The target is a Bet v I/Major latex protein domain-containing protein from Pentapetalae, a large group of flowering plants. The binding site lies mainly on its helices and neighbouring loops, where hydrophobic side chains sit among several lysines.

Target sequence, which may be one domain of the protein: MADSSIARLEAQVEIKADVEKYYGFFRNNMHRLVQMFPKNIKSFQIQEGDEVRAGCLTHWKYDLGTPMTAKIKIEDIDDGDMSITFNVIQGDVLRIYKSFKAKIQVLEVHKGAGSVEWTLEFEKANVNAPDPEEYVDFAVKMSKGLDAYLCKN

Starting design, an 87-residue minibinder: SSPRLRQFRAIREEFRRRVERGGQTPEAVLDFLFDNSDVIADYGDGFDIDVILDIVDSPDLEGKMAEFLDVLEAALAQAEIDEAAAN

Here is the predicted structure of the unmutated complex.
Amino acid sequence: MADSSIARLEAQVEIKADVEKYYGFFRNNMHRLVQMFPKNIKSFQIQEGDEVRAGCLTHWKYDLGTPMTAKIKIEDIDDGDMSITFNVIQGDVLRIYKSFKAKIQVLEVHKGAGSVEWTLEFEKANVNAPDPEEYVDFAVKMSKGLDAYLCKN
Amino acid sequence: SSPRLRQFRAIREEFRRRVERGGQTPEAVLDFLFDNSDVIADYGDGFDIDVILDIVDSPDLEGKMAEFLDVLEAALAQAEIDEAAAN
């Protein structure tokens, strides 16, 4: 209620891979995104321990047009809904946005057909800040690439 | 030479052998390139899953593999020059 200036962008990608396998890869093998998308994800480190868990801090170097770094809190994990929420708490993107969150949710539409939904919630730091279209574009690319990979493995 | 460059040489050599042998499946090529993508990306500008999928989804897998071998050879040649200049 107090912050009605939060904006939202959503993207949905149809997938053919098994939804449990898809979510499981992302949930348990997030570190392999460096291997899968080395053009865009340059490094990924969990601050403490070797597992992604709710509340953990992660450190990223990435490039969606300009090299950037971020410290991202894994704010929520709901294995029942097959969803993970990322909250950027420090990073270059926060020069453009006062707040920046992303959520992935994997859904089974029917047997043999799934969907990946990405939601970006952000507050622009000023009126001239653009929408984060490059993040949406990469989320779509990543979702399609992972689907294709999992269909062949 | 650096350990990373030695890894890249080995990757290029194994890929060359696969091109020579023929009979590769899209799945085998995908696994090979994916498993070595971080090393390849260090020496190949713009390499990621899109490049891999362009190769493995092609109706002419052998032609795309041969084309990519040329890319690896050029990247290796440049990496060898760069390492020599650094000494």

One part of the target site comprises helical residues R32, V34, Q35 and M36, loop residues F37, P38 and K39, and strand residue K42. The other comprises helical residues K141, K144, G145, A148, Y149 and K152, followed by N153 in a loop. The binder faces them with helix 2, helix 3 and the loop between the two. All structures and effects on binding described here are computed predictions, not measurements. Each candidate makes one substitution in the parent, meaning the best design so far, and is compared with it.

D35T replaces an aspartate on binder helix 2 that only grazes target Q35. The predicted binding outlook is likely negative, so the starting design remains the parent. The model cannot place this candidate on the target with confidence. So marginal a contact does not explain the result, although threonine, which branches close to the backbone, may be a poor fit for the helix.

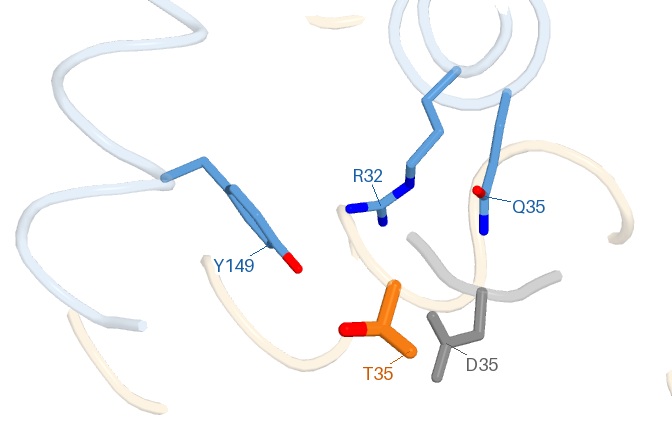
D35T near target R32, Q35 and Y149, with the old side chain in gray, the new one in orange and target residues in blue. Throughout, dashed lines are the polar contacts of just the one model drawn; some don't hold up in repeat predictions, and the text doesn't count them.

D38Q changes another helix 2 aspartate, one with no consistent target contact. Scoring it suggests far better predicted binding, and the candidate becomes the parent. The glutamine rests against target V34 and hydrogen bonds to the backbone of target K42. Elsewhere, binder S37 gains packing against target Q35, and binder I49 and L53 both reach target Y149, while binder D48 loses its contact with target K39. The benefit may owe as much to removing a charge and letting the interface settle as to the glutamine's own contacts.

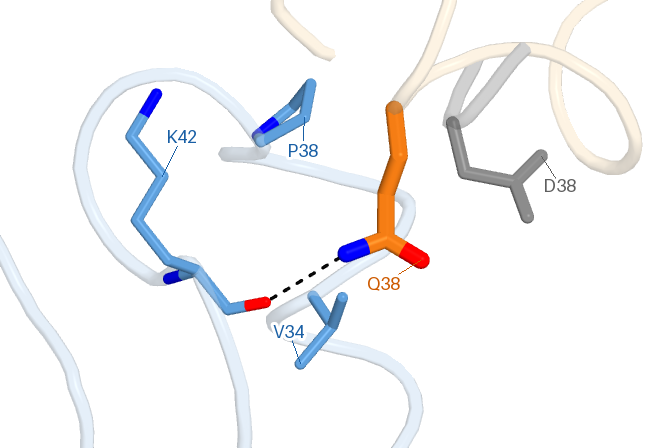
D38Q, shown with target V34, P38 and K42.

A41L enlarges a helix 2 alanine that lies against target P38 and K39 and hydrogen bonds to K39 through its backbone. Scored against the target, this variant shows a large loss in predicted affinity and is dropped. No reliable bound arrangement emerges. The helix probably runs too close to the target loop here to make room for leucine.

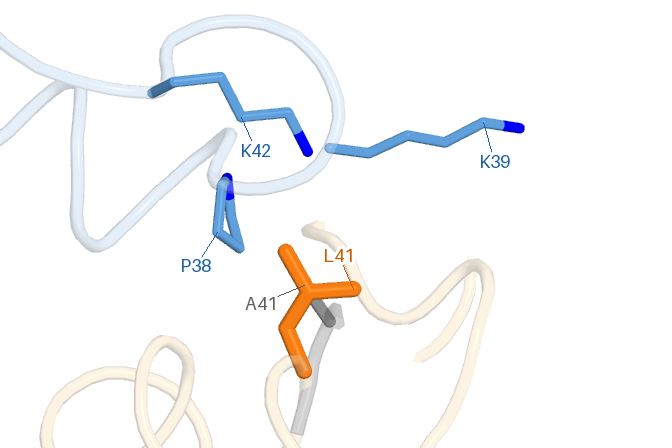
A41L, shown with target P38, K39 and K42.

S37N alters a helix 2 serine that hydrogen bonds to the backbone of target Q35 and sits against both Q35 and P38. The computed binding outlook is strongly negative, and the serine stays. Asparagine keeps the hydrogen bond and the P38 contact but loses the packing against Q35, and binder L53 comes away from target Y149. The larger side chain may lever the two surfaces apart, with effects that reach helix 3.

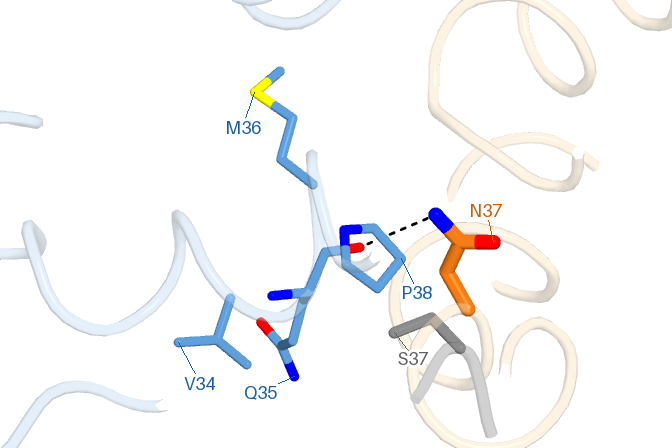
S37N beside target V34, Q35, M36 and P38.

L53F puts an aromatic ring on binder helix 3, where leucine contacts target A148 and Y149. Scoring suggests much poorer predicted binding, so the parent is unchanged. The candidate's position on the target becomes uncertain. A likely reason is that the rigid ring does not fit the space that leucine occupies against the target helix, even though both side chains are hydrophobic.

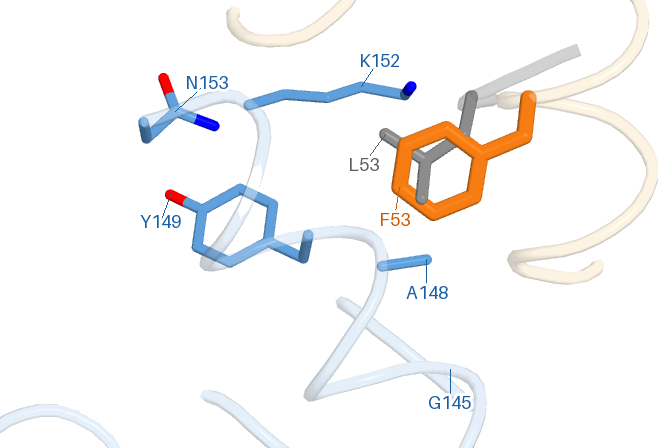
L53F with target G145, A148, Y149, K152 and N153.

I49F changes a helix 3 residue that touches both parts of the site: the isoleucine contacts target M36, F37, G145 and Y149, and shares a backbone-to-backbone hydrogen bond with M36. The variant scores as a large loss in expected affinity and is set aside. The model finds no convincing complex. Phenylalanine plausibly overfills this enclosed spot, which could also pull the paired backbones apart.

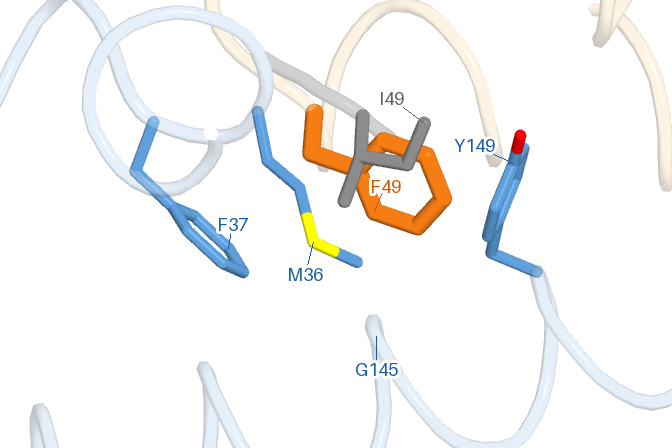
I49F among target M36, F37, G145 and Y149.

F47K places a lysine in the binder loop, where phenylalanine only brushes target P38 and K39. The modelled binding outlook is strongly negative, and the substitution is not kept. No dependable binding geometry results, which the light contacts alone do not explain. The ring may support the binder's own loop, and a positive charge may be unwelcome near the target's lysines.

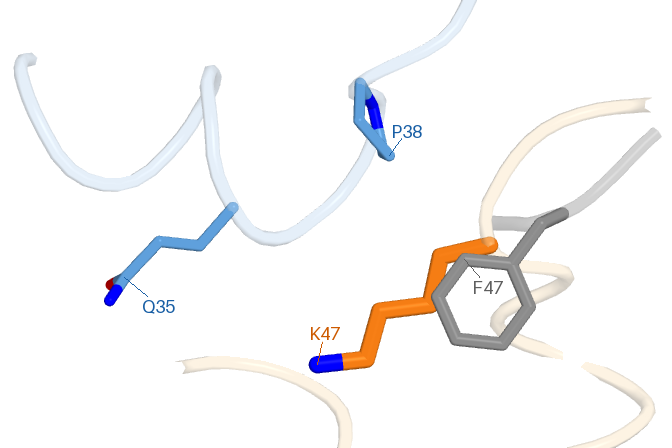
F47K, laid onto the parent's pose, with target Q35 and P38.

D48L replaces the neighbouring loop aspartate, which forms a salt bridge with target K141. Scoring points to far poorer predicted binding, so the aspartate is retained. This candidate cannot be docked with any certainty. Leucine has no charge to pair with the lysine, and the missing salt bridge is the simplest explanation, though aspartate may also help shape the turn into helix 3.

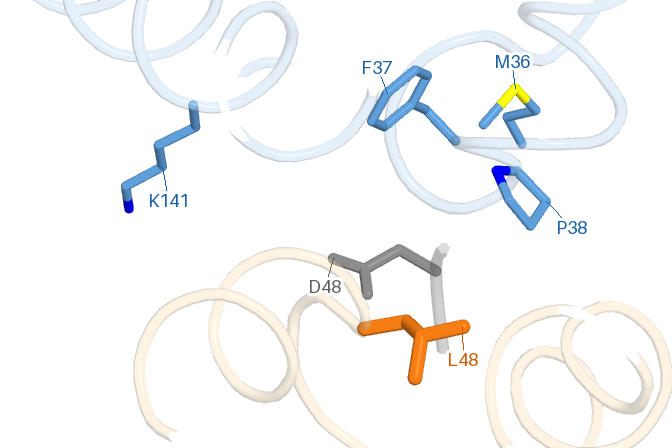
D48L with target M36, F37, P38 and K141.

Q38W exchanges the binder glutamine that contacts target V34 and the backbone of target K42 for tryptophan. Against the target, the variant shows a large drop in computed affinity, and glutamine stays. Tryptophan makes neither contact and leans on target Q35 instead. Binder L30 gains a contact with target K152 and binder D35 a salt bridge with target R32, but binder L53 loses target Y149. The bulky ring seems to shift the binder into a poorer fit, for which the new contacts do not compensate.

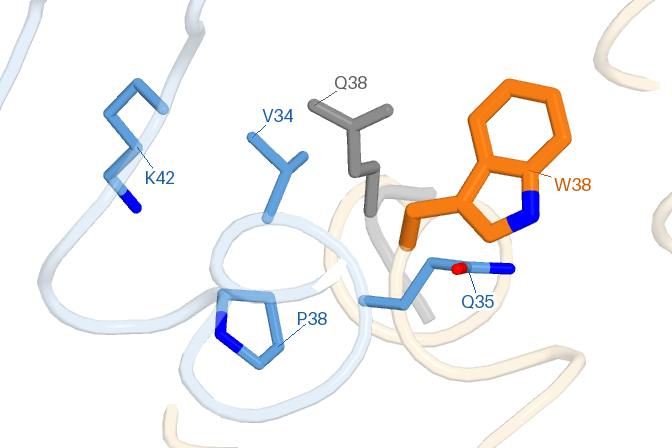
Q38W near target V34, Q35, P38 and K42.

S37T adds a methyl group to the binder serine that nestles against target Q35 and P38 and hydrogen bonds to the Q35 backbone. The predicted outlook for binding is sharply negative, and the parent stands. Although threonine retains a hydroxyl, the model gives no trustworthy placement. Together with S37N, this suggests that there is little room here for anything larger than serine.

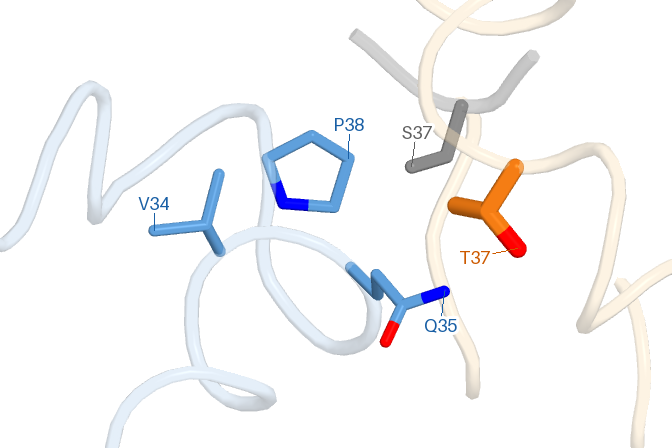
S37T beside target V34, Q35 and P38.

A41M puts a long, flexible side chain in place of the binder alanine next to target P38 and K39. Scoring suggests much weaker predicted binding, and the candidate is discarded. As with leucine, the bound arrangement is unresolved. Methionine is unbranched and can bend around obstacles, so the difficulty is probably size itself.

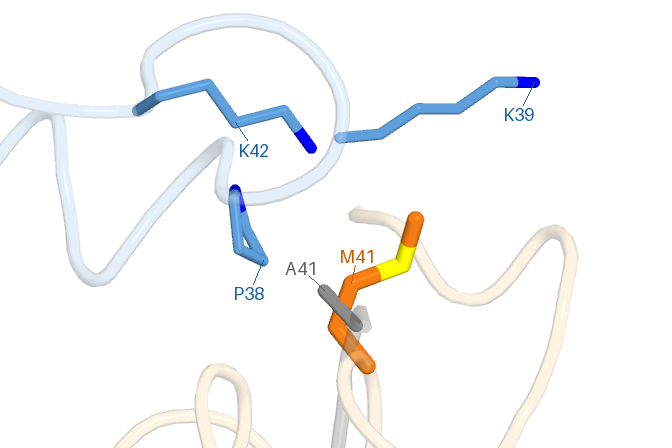
A41M with target P38, K39 and K42.

E27D shortens a helix 2 glutamate that has no stable contact with the target. This variant scores as a gain in predicted affinity and becomes the parent, carrying D38Q with it. The aspartate keeps the negative charge and just reaches target N153, at the edge of the site. That faint contact does not account for the gain.

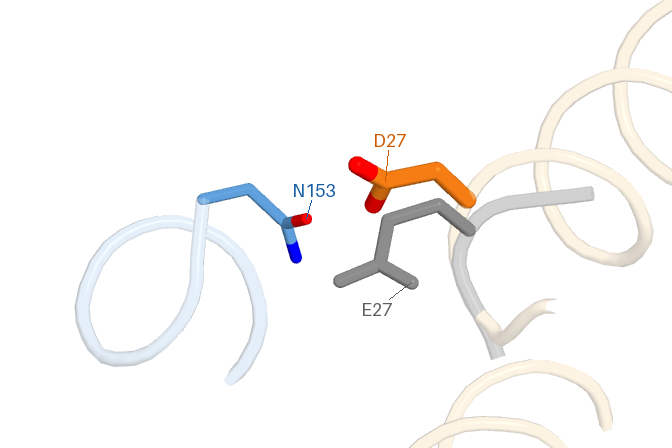
E27D, shown with target N153.

F34Q makes a helix 2 position polar, replacing a phenylalanine that lies against target R32, Q35, M36 and Y149. The computed binding outlook is strongly negative, so the parent is kept. The model no longer settles on a way for the two proteins to meet. Glutamine is probably a poor cover for the largely nonpolar surface around target M36.

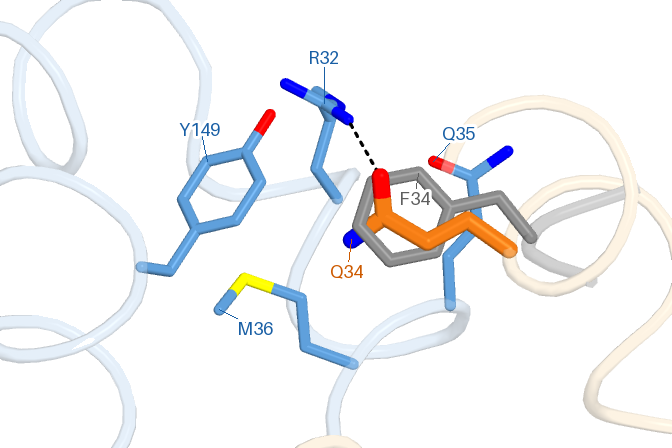
F34Q among target R32, Q35, M36 and Y149.

F34V swaps the same phenylalanine, with the same target contacts, for a small hydrophobic residue. Scoring suggests poorer predicted binding, and valine is not adopted. It still touches target Q35 and M36 but not R32 or Y149. Binder S37 also loses target P38, and binder Q38 loses its hydrogen bond to target K42. Valine may be too short, or too branched near the backbone, to seat this stretch of helix well.

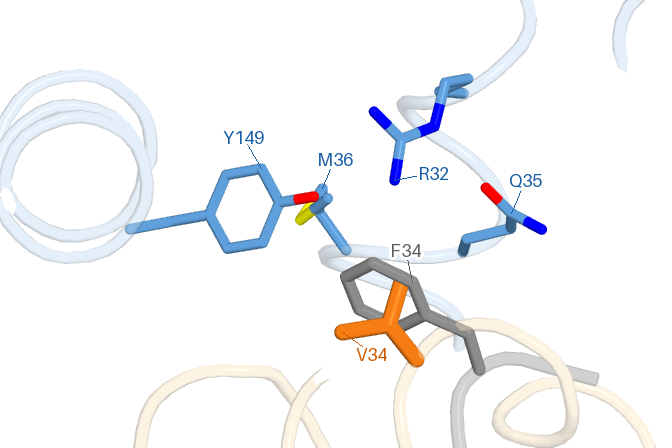
F34V with target R32, Q35, M36 and Y149.

A41L is now made in the E27D/D38Q parent, where the alanine contacts only target P38. Scored against the target, the variant shows a large loss in modelled affinity and is dropped. Once more there is no credible bound structure. The apparent size limit at this position persists even when the alanine has fewer contacts.

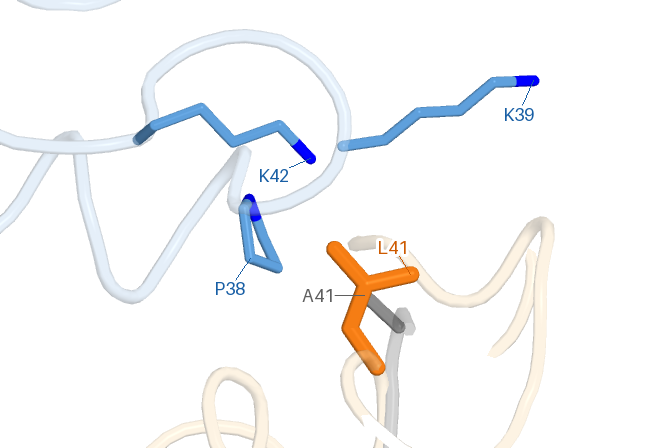
A41L beside target P38, K39 and K42.

F34L substitutes leucine for the binder ring that spans target R32, Q35, M36 and Y149. The predicted binding outlook is likely positive, and E27D/F34L/D38Q becomes the parent. Leucine touches only target Q35 and M36, as valine does, but without the losses at neighbouring binder positions. Its greater length and better suitability for a helix may explain the difference. The ring's contacts with target R32 and Y149 appear dispensable.

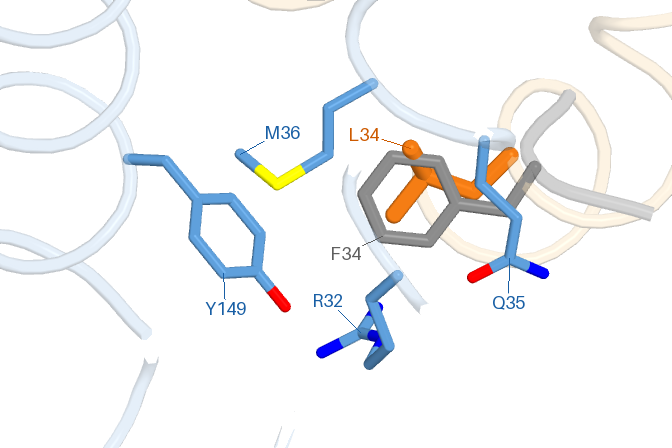
F34L near target R32, Q35, M36 and Y149.

F47Y adds a hydroxyl to the binder loop phenylalanine that skims target P38 and K39. Scoring suggests essentially unchanged predicted binding, and the parent keeps phenylalanine. Tyrosine makes the same glancing contacts. Set beside F47K, the result fits the idea that an aromatic ring is useful here, perhaps as support for the loop, while the hydroxyl adds little.

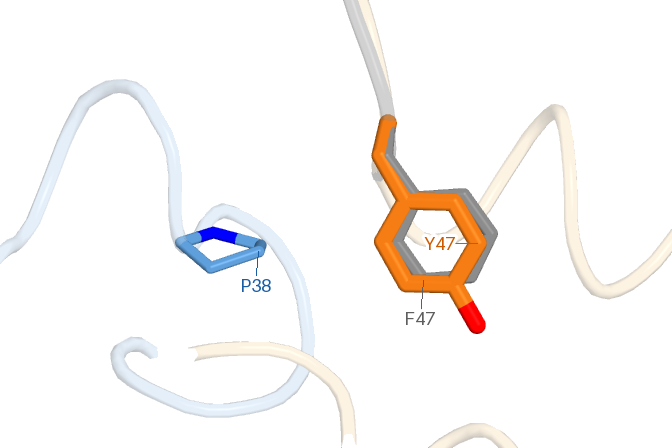
F47Y, shown with target P38.

D50F replaces a helix 3 aspartate that forms a salt bridge with target K141 in the starting design but only grazes target G145 in the current parent. The variant shows a gain in computed affinity and is carried forward. The ring lies against target K141, K144 and G145, and binder A41 regains its packing and backbone hydrogen bond with target K39. Glycine leaves an open patch on a helix and lysines have long hydrocarbon stems, so together they probably offer the ring a nonpolar bed.

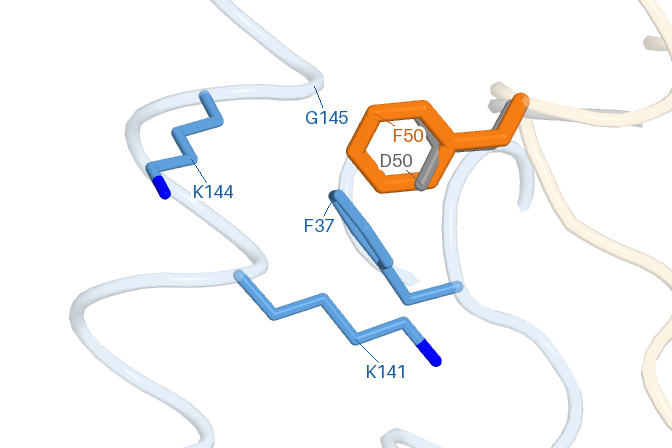
D50F with target F37, K141, K144 and G145.

Q38S shortens the binder glutamine that touches target V34 and hydrogen bonds to the backbone of target K42. The predicted binding outlook is likely neutral, so glutamine remains. Serine gives up both contacts and only brushes target P38, while binder S37 gains packing against that proline. The glutamine's specific contacts therefore seem replaceable, and the earlier gain from D38Q may largely reflect the removal of aspartate.

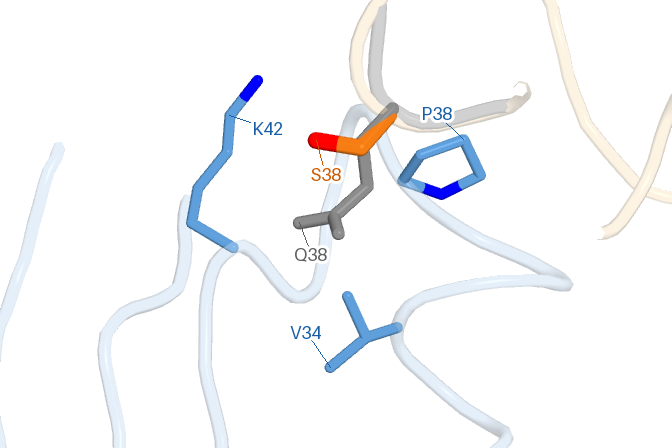
Q38S beside target V34, P38 and K42.

The best design in the series is E27D/F34L/D38Q/D50F. Its predicted binding is far better than that of the starting design, and its interface is modelled with confidence.

Final sequence: SSPRLRQFRAIREEFRRRVERGGQTPDAVLDFLLDNSQVIADYGDGFDIFVILDIVDSPDLEGKMAEFLDVLEAALAQAEIDEAAAN

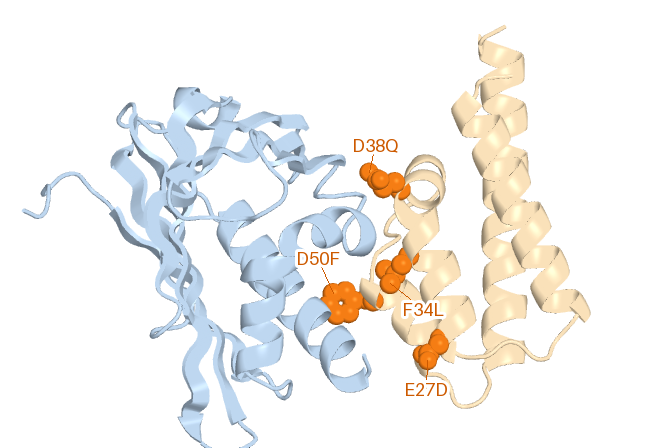
The whole final complex, with the target in pale blue, the binder in pale orange and the side chains that differ from the start as orange spheres.

The predictions favor a binder with a centre of medium-sized aliphatic side chains. Binder I49 reaches target M36, F37, G145 and Y149 and pairs with the M36 backbone, while binder L53 covers target A148 and Y149. Leucine is also preferred at binder position 34, against target Q35. Phenylalanine fares worse at all three positions, as do valine and glutamine at 34. Aromatic rings are favored at binder position 50, over target G145 and the nearby lysines, and at 47, where phenylalanine and tyrosine serve about equally. Binder L30 and D57 also contact the target, at Y149 and K152 respectively, but no candidate tests them.

Where helix 2 passes target Q35 and the following loop, the predictions favor small residues: serine at binder position 37 and alanine at 41. Binder position 38 suits a neutral polar residue such as glutamine or serine, and 48 suits an aspartate that pairs with target K141. Aspartate is preferred to glutamate at binder position 27, for reasons the contacts leave open. The choices to avoid in the binder are added bulk at 37 or 41, aspartate or tryptophan at 38, threonine at 35, lysine at 47 and a hydrophobic replacement such as leucine at 48.